Tuning a minibinder against antitoxin HicB

The target is antitoxin HicB: MNVRHHTYRIIWSREDGEYVGLCAEFPSLSWLHGNQAKALAGIVRVVGETVSDMEAHGEAPPEPMSAKSYSGKFQVRTPPERHKALAMQATEQGVSINRYVTDKLCA

The starting minibinder is: SPEEEREDREAAERMARRVVRVYRFQGYRRITVGGPANDPEMVRRFLKEALQRAGVENVEVYLAVERPEGFARFNIVIQ

Predicted starting complex, target first:
């Protein structure tokens, strides 16, 4: 597993006056530093050590989100009245419910 | 030195604020935080004190043995 492919963010903490290295796949991990590049290097290192520990203990680490496949198909549960409203709105606009919902979510 | 102690106390306060955020807003009870530290054991003590002052009861703070020189890494367990 290449931990450089995981999803990292560096945020500036105005309250603390320093950078916070974060990883989306490991939300409980953080690395604080006053230097942005070192905050990134630190969180990458911590994630790498965490992945190694998990593998050594037979636990499956989260895969990088960038390496996952997404089919584009998923289920949404809504109240029946909202489902009906969406179906009617799609009909009024001359499009499928899939197209109508996708446009609303991605607008 | 007194300057290093002040720096370590400030580092512990910053780490504590991050831990509180992760615990209270994201619900994690096992949290890892790290950063610069002159005296890692001193930072560990200050961090535990700061968490207790912030109302995080039943907290344990463990200093990780493997860490970059000049830095500390802590594993926090909240019950």
């Amino acid at each position: 597993m290449n931990v450089r492919h995981h999803t990292y963010r560096i945020i500036w903490s105005r309250e603390d006056g320093e950078y916070v290295g974060l990883c989306a796949e490991f939300p409980s991990l953080s690395w604080l530093h006053g230097n942005q590049a070192k905050a990134l290097a630190g969180i990458v290192r911590v994630v790498g050590e965490t992945v190694s520990d998990m593998e050594a203990h037979g636990e499956a680490p989260p895969e990088p989100m960038s390496a996952k496949s997404y089919s584009g198909k998923f289920q949404v549960r809504t109240p029946p009245e909202r489902h009906k409203a969406l179906a009617m709105q799609a009909t009024e606009q001359g499009v499928s419910i899939n197209r109508y919902v996708t446009d609303k979510l991605c607008a | 030195s007194p300057e290093e102690e002040r720096e370590d106390r400030e580092a512990a306060e910053r780490m504590a604020r991050r831990v509180v955020r992760v615990y209270r807003f994201q619900g994690y009870r096992r949290i890892t935080v790290g950063g610069p530290a002159n005296d890692p054991e001193m930072v560990r003590r200050f961090l535990k004190e700061a968490l207790q002052r912030a109302g995080v009861e039943n907290v344990e703070v463990y200093l990780a043995v493997e860490r970059p020189e000049g830095f500390a890494r802590f594993n926090i367990v909240i019950q």

All structures and outcomes here are computational predictions, not measurements, and real binding may differ.

Step 1 is G35N, in the binder's first strand. The starting design has no reliable placement on HicB, so Gly35 has no contacts to describe. Can I order G35N without worrying about losing binding?

Prediction: yes, binding should improve. Asn35 rests against the target's Leu32 and hydrogen bonds to its backbone and to target Glu18. An amide offers bonds that glycine cannot, which may help settle the strand. This variant becomes the current lead.

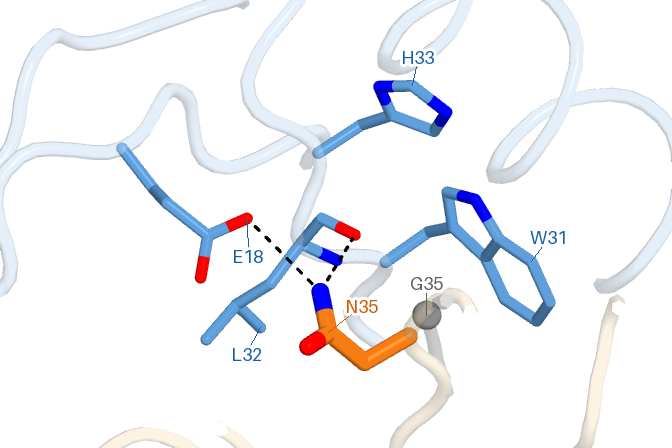
G35N beside target Glu18, Trp31, Leu32 and His33, with the old residue in gray, the new in orange and the target's in blue. These views use one predicted model apiece and draw its polar contacts as dashes; only those that persist from model to model count as bonds in the text.

Step 2, E69K, reverses the charge of a binder loop residue that only grazes target Arg45. Is it likely to harm binding?

Prediction: no, it is likely neutral. Lys69 finds no lasting partner, while binder Arg21 gains a salt bridge to target Asp16. The glutamate seems to contribute little in this design. The lead is unchanged.

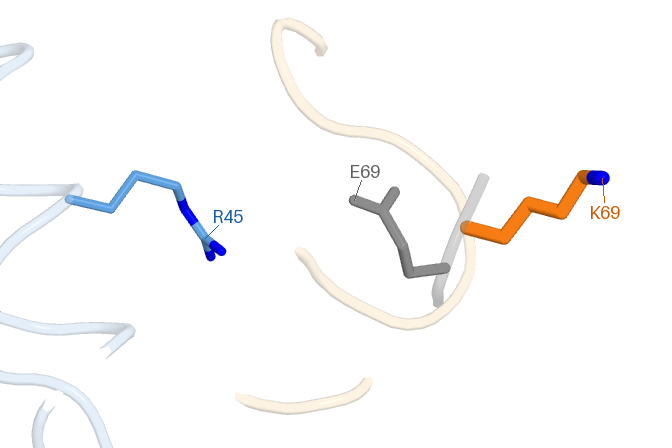
E69K with target Arg45.

Step 3 is F71S, in the third strand, where binder Phe71 lies against target Trp31 and His33. I need a binder at least as good as the current lead. Does this one clear that bar?

Prediction: yes, and it surpasses it by a wide margin. Ser71 keeps the contact with Trp31 and gives up His33. The contacts alone do not explain the gain, though the ring may have been too bulky for a close fit. F71S is carried forward.

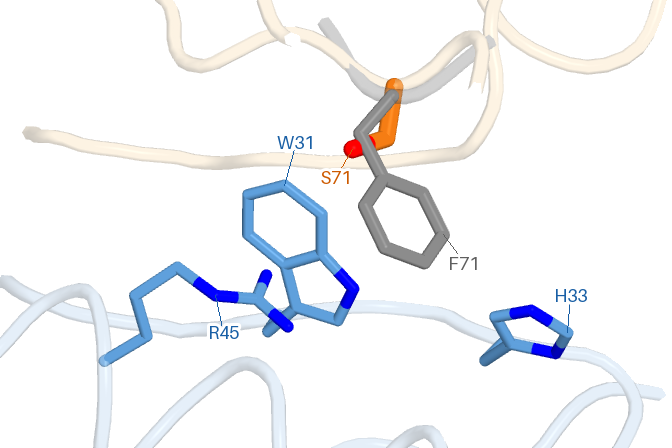
F71S with target Trp31, His33 and Arg45.

Step 4 is G34F. Binder Gly34, in the first strand, forms backbone hydrogen bonds with the backbone of target Ser30 and Leu32. Does the design bind better with G34F?

Prediction: no, far worse. The binder no longer has a dependable docking position. The paired strands probably leave no room for a ring here. Gly34 stays.

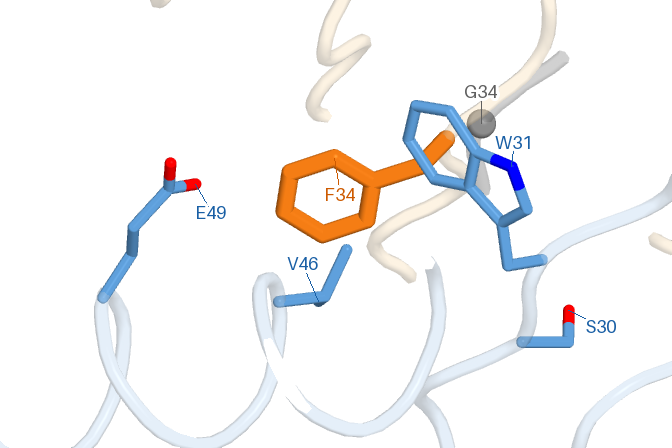
G34F laid onto the lead's pose, with target Ser30, Trp31, Val46 and Glu49.

Step 5, Y28W, changes a binder loop tyrosine that sits against target Pro27 and Ser28. Does the variant hold onto the target as well as before?

Prediction: no, it holds on much less well. No convincing complex forms. Both residues are aromatic, but tryptophan's larger double ring may not fit against this target loop. The lead keeps Tyr28.

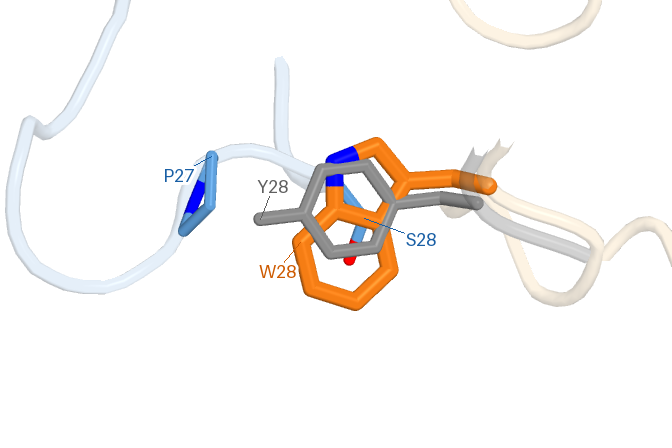
Y28W with target Pro27 and Ser28.

Step 6 is R67Y, in the second strand. Binder Arg67 makes a salt bridge with Glu49 on the target's helix, but also presses against the like-charged Arg45 there. What is the binding outcome?

Prediction: an improvement. Tyr67 nestles against target Trp31, Arg45 and Glu49 and hydrogen bonds to Glu49. Target Arg45 also gains a salt bridge with binder Glu69 and a hydrogen bond with binder Ser71. A neutral ring plausibly removes the repulsion while its hydroxyl preserves a polar link. R67Y joins the lead.

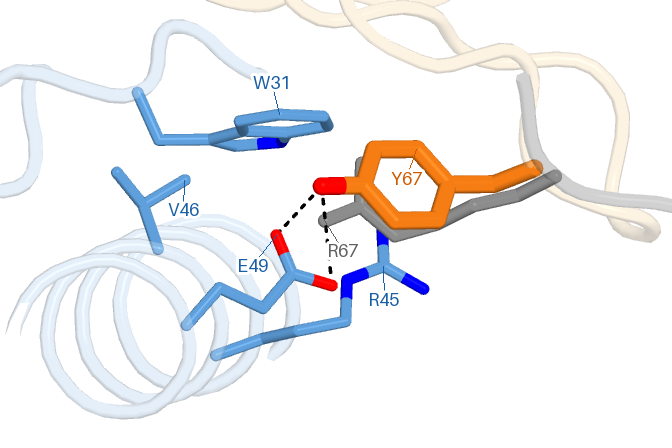
R67Y with target Trp31, Arg45, Val46 and Glu49.

Step 7, E69M, replaces the binder loop glutamate now paired with target Arg45. Can I order it without fear of losing binding?

Prediction: no, binding likely drops sharply. Met69 makes no stable contact, and binder Ser71 loses its hydrogen bond to Arg45 too. This position tolerated lysine before the salt bridge existed, so its importance appears to depend on the arrangement that came with Tyr67. Glu69 stays.

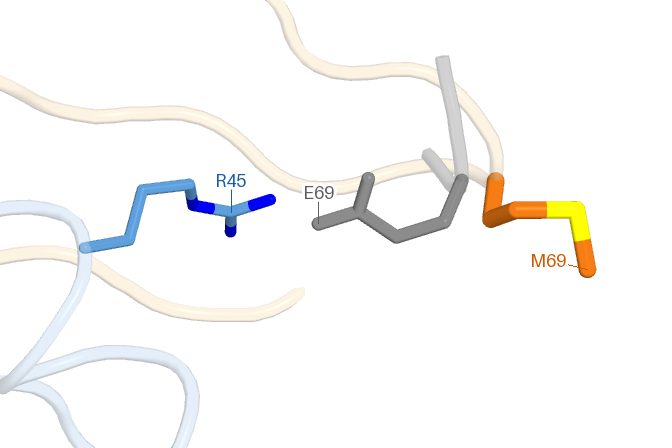
E69M with target Arg45.

Step 8 is R30H, in the first strand, where binder Arg30 hydrogen bonds through its backbone to target Ser28. Is this substitution likely to be harmful?

Prediction: no, likely neutral. His30 makes the same bond, presumably because a backbone contact depends little on this side chain. The lead retains Arg30.

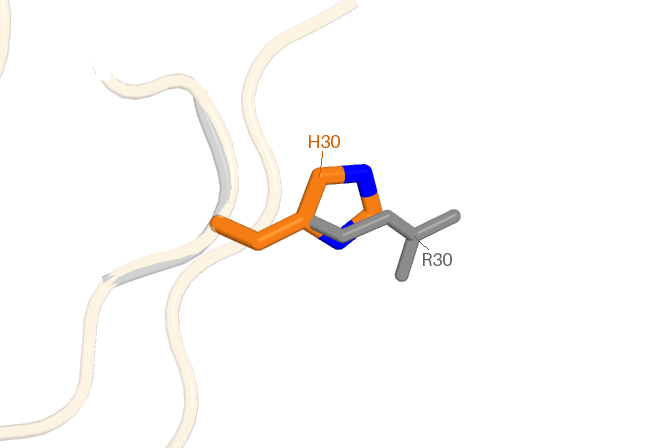
R30H, with no target residue near enough to be drawn.

Step 9, G34M, returns to the binder glycine that pairs with target Ser30 and Leu32. Is the variant at least as good as the current lead?

Prediction: no, it falls far short. The binder's placement becomes uncertain, suggesting that even a flexible side chain cannot be accommodated here. The substitution is dropped.

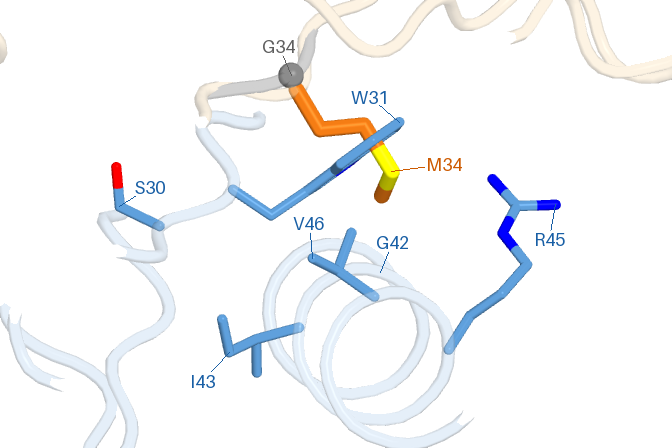
G34M laid onto the lead's pose, with target residues including Trp31, Gly42, Ile43 and Val46.

Step 10 is G34I, at the same strand-pairing glycine. Does the design bind better with isoleucine?

Prediction: no, much worse. Again there is no trustworthy bound arrangement. Isoleucine generally suits strands, but its branched side chain probably crowds the target. The lead is unchanged.

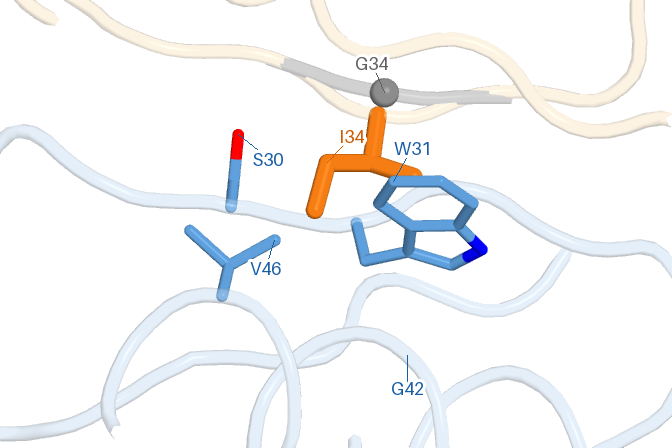
G34I laid onto the lead's pose, with target Ser30, Trp31, Gly42 and Val46.

Step 11 is R14K, in the first helix. Binder Arg14 touches target Asp16 and Glu18, forming a salt bridge with the latter. Does the variant still hold on as well?

Prediction: yes, just as well. Lys14 keeps those contacts and adds a hydrogen bond to the backbone of Asp16. Either positive side chain seems to suit this acidic patch. Arg14 stays.

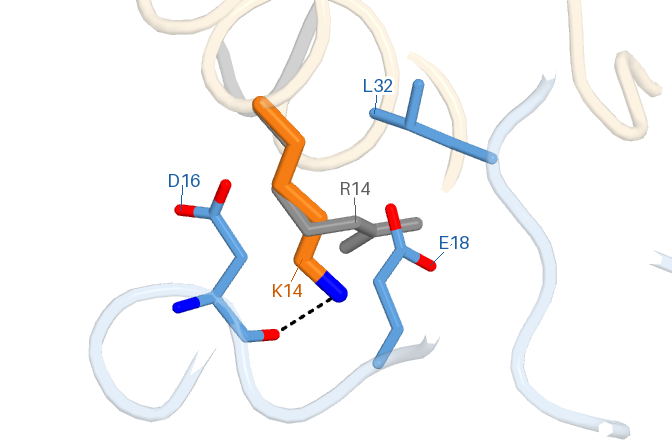
R14K with target Asp16, Glu18 and Leu32.

Step 12, Y67Q, replaces the binder tyrosine that lies against target Trp31, Arg45 and Glu49. What happens to binding?

Prediction: a large reduction. Gln67 has no persistent contact, and binder Glu69 and Ser71 lose their bonds to Arg45. Binder Ile31, Pro68 and Arg73 pick up contacts with target Ser28, Arg45 and Trp31 respectively, but these do not compensate. Glutamine can hydrogen bond, so the missing ingredient is probably the ring's broad surface. The lead keeps Tyr67.

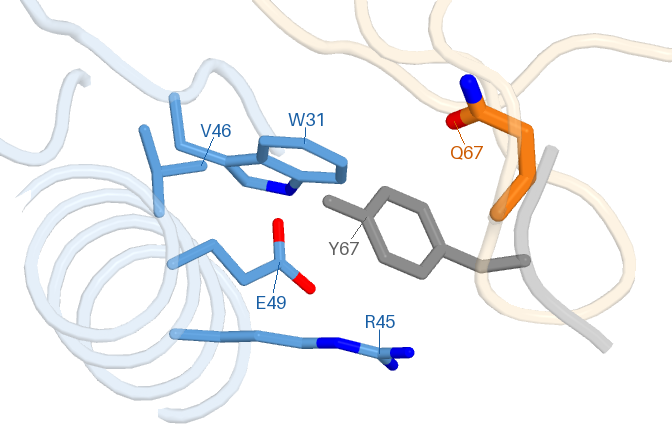
Y67Q with target Trp31, Arg45, Val46 and Glu49.

Step 13 is Y67K, at the same tyrosine, with its hydrogen bond to target Glu49. Can I order this one and expect to keep binding?

Prediction: no, binding likely falls a long way. Lys67 does not settle on the target, and binder Glu69 loses its salt bridge, although binder Ile31 gains contact with target Ser28. Losing the ring and restoring a positive charge near target Arg45 may both contribute. Y67K is set aside.

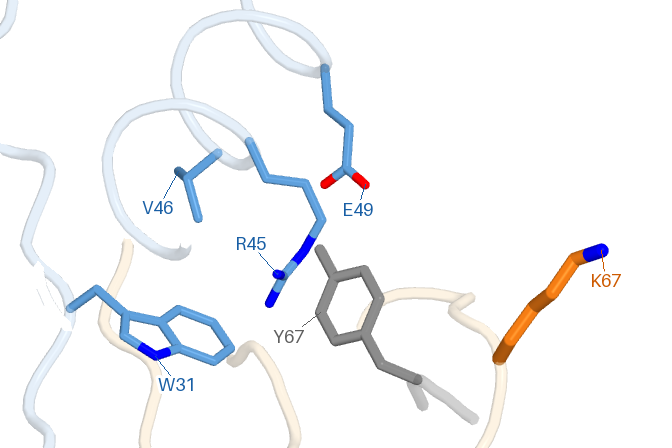
Y67K with target Trp31, Arg45, Val46 and Glu49.

Step 14, G34L, puts leucine in place of the binder glycine bonded to target Ser30 and Leu32. Is it likely to harm binding?

Prediction: yes, likely very harmful. As with phenylalanine, methionine and isoleucine, the binder has no well-defined position on HicB. Lack of space is the simplest explanation for all four. Gly34 stays.

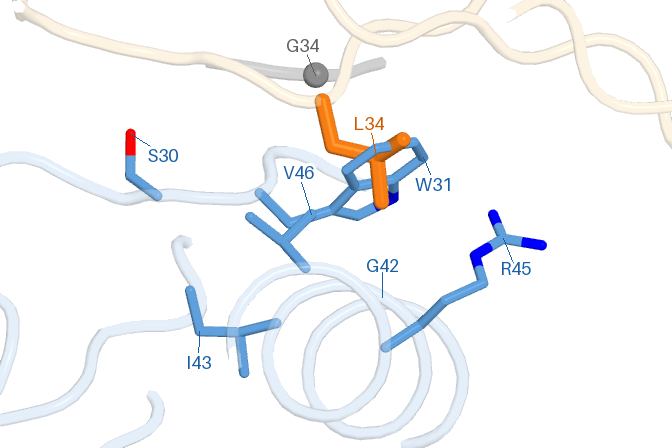
G34L laid onto the lead's pose, with target residues including Trp31, Gly42, Ile43 and Val46.

Step 15 is T32S, in the first strand. Binder Thr32 pairs backbone to backbone with target Ser28 and Ser30 and leans on target Leu29. Does the variant meet the bar set by the current lead?

Prediction: yes, it matches it. Ser32 keeps the backbone bonds but loses Leu29, and binder Arg73 stops packing against target Glu49. The strand pairing appears to matter more than threonine's methyl group. The lead retains Thr32.

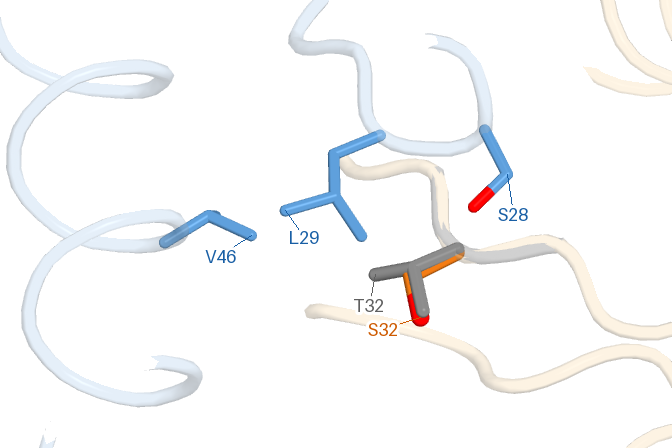
T32S with target Ser28, Leu29 and Val46.

Step 16 is N35V. In the current lead, binder Asn35 rests on target Leu32 without its earlier hydrogen bonds. Does the design bind better with valine?

Prediction: no, about the same. Val35 only brushes target Trp31 and Leu32, while binder Met15 and Val33 gain contact with Leu32, perhaps making up the difference. Asn35 stays.

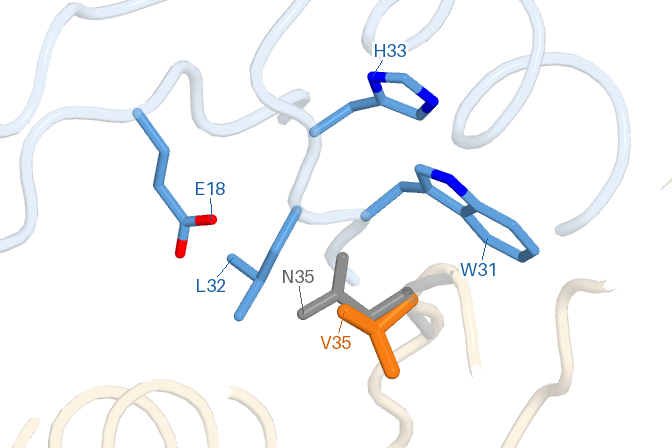
N35V with target Glu18, Trp31, Leu32 and His33.

Step 17 is Q26W, in the first helix, where binder Gln26 just reaches target Pro27. Does the variant hold on as well as before?

Prediction: yes, equally well. Trp26 makes no sustained contact. Binder Arg18 gains contact with target Leu32, and binder Arg30 loses its backbone bond to target Ser28. The position probably lies too near the rim to matter much. The lead is unchanged.

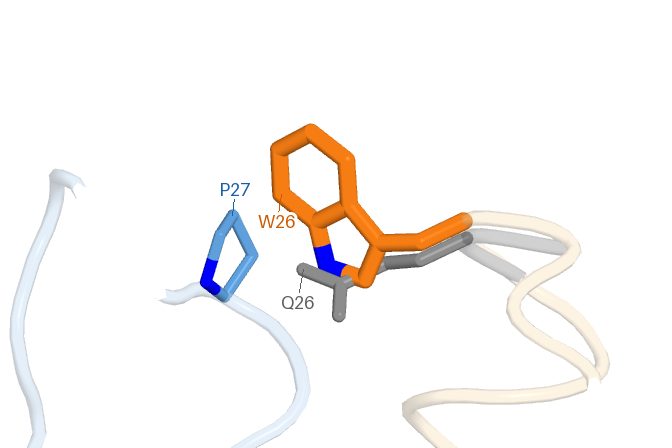
Q26W with target Pro27.

The best design overall is G35N+F71S+R67Y, predicted to bind far better than the start: SPEEEREDREAAERMARRVVRVYRFQGYRRITVGNPANDPEMVRRFLKEALQRAGVENVEVYLAVEYPEGSARFNIVIQ

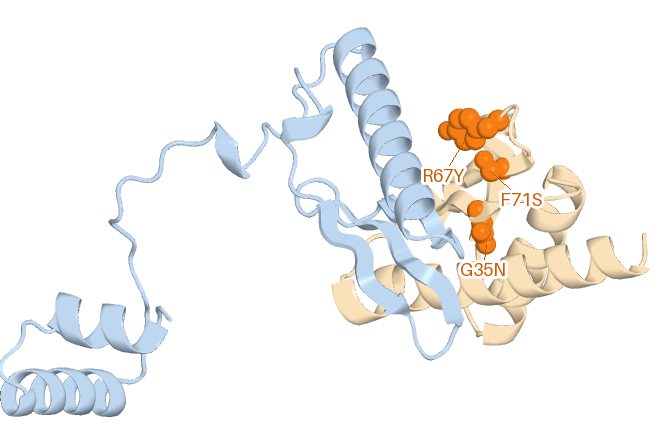
The final complex, with the target in pale blue, the binder in pale orange and the side chains of G35N+F71S+R67Y as orange spheres.

The predictions favor a binder that pairs a strand with the target's Ser28 to Leu32 stretch, using the backbone at binder positions 30, 32 and 34. Position 34 is best left as glycine, since every bulky replacement tried fares badly. Its neighbors are more forgiving: histidine serves at 30, serine at 32, and either asparagine or valine at 35.

Around target Trp31, Arg45 and Glu49, they favor tyrosine at binder position 67, a negative glutamate at 69 to accompany it, and a small serine over phenylalanine at 71. Elsewhere, arginine or lysine at binder position 14 suits target Asp16 and Glu18, and binder Tyr28 suits the target's Pro27 loop. The changes they warn against are bulk at 34, tryptophan at 28, trading the ring at 67 for a flexible polar or positive side chain, and removing the charge at 69 once it pairs with target Arg45.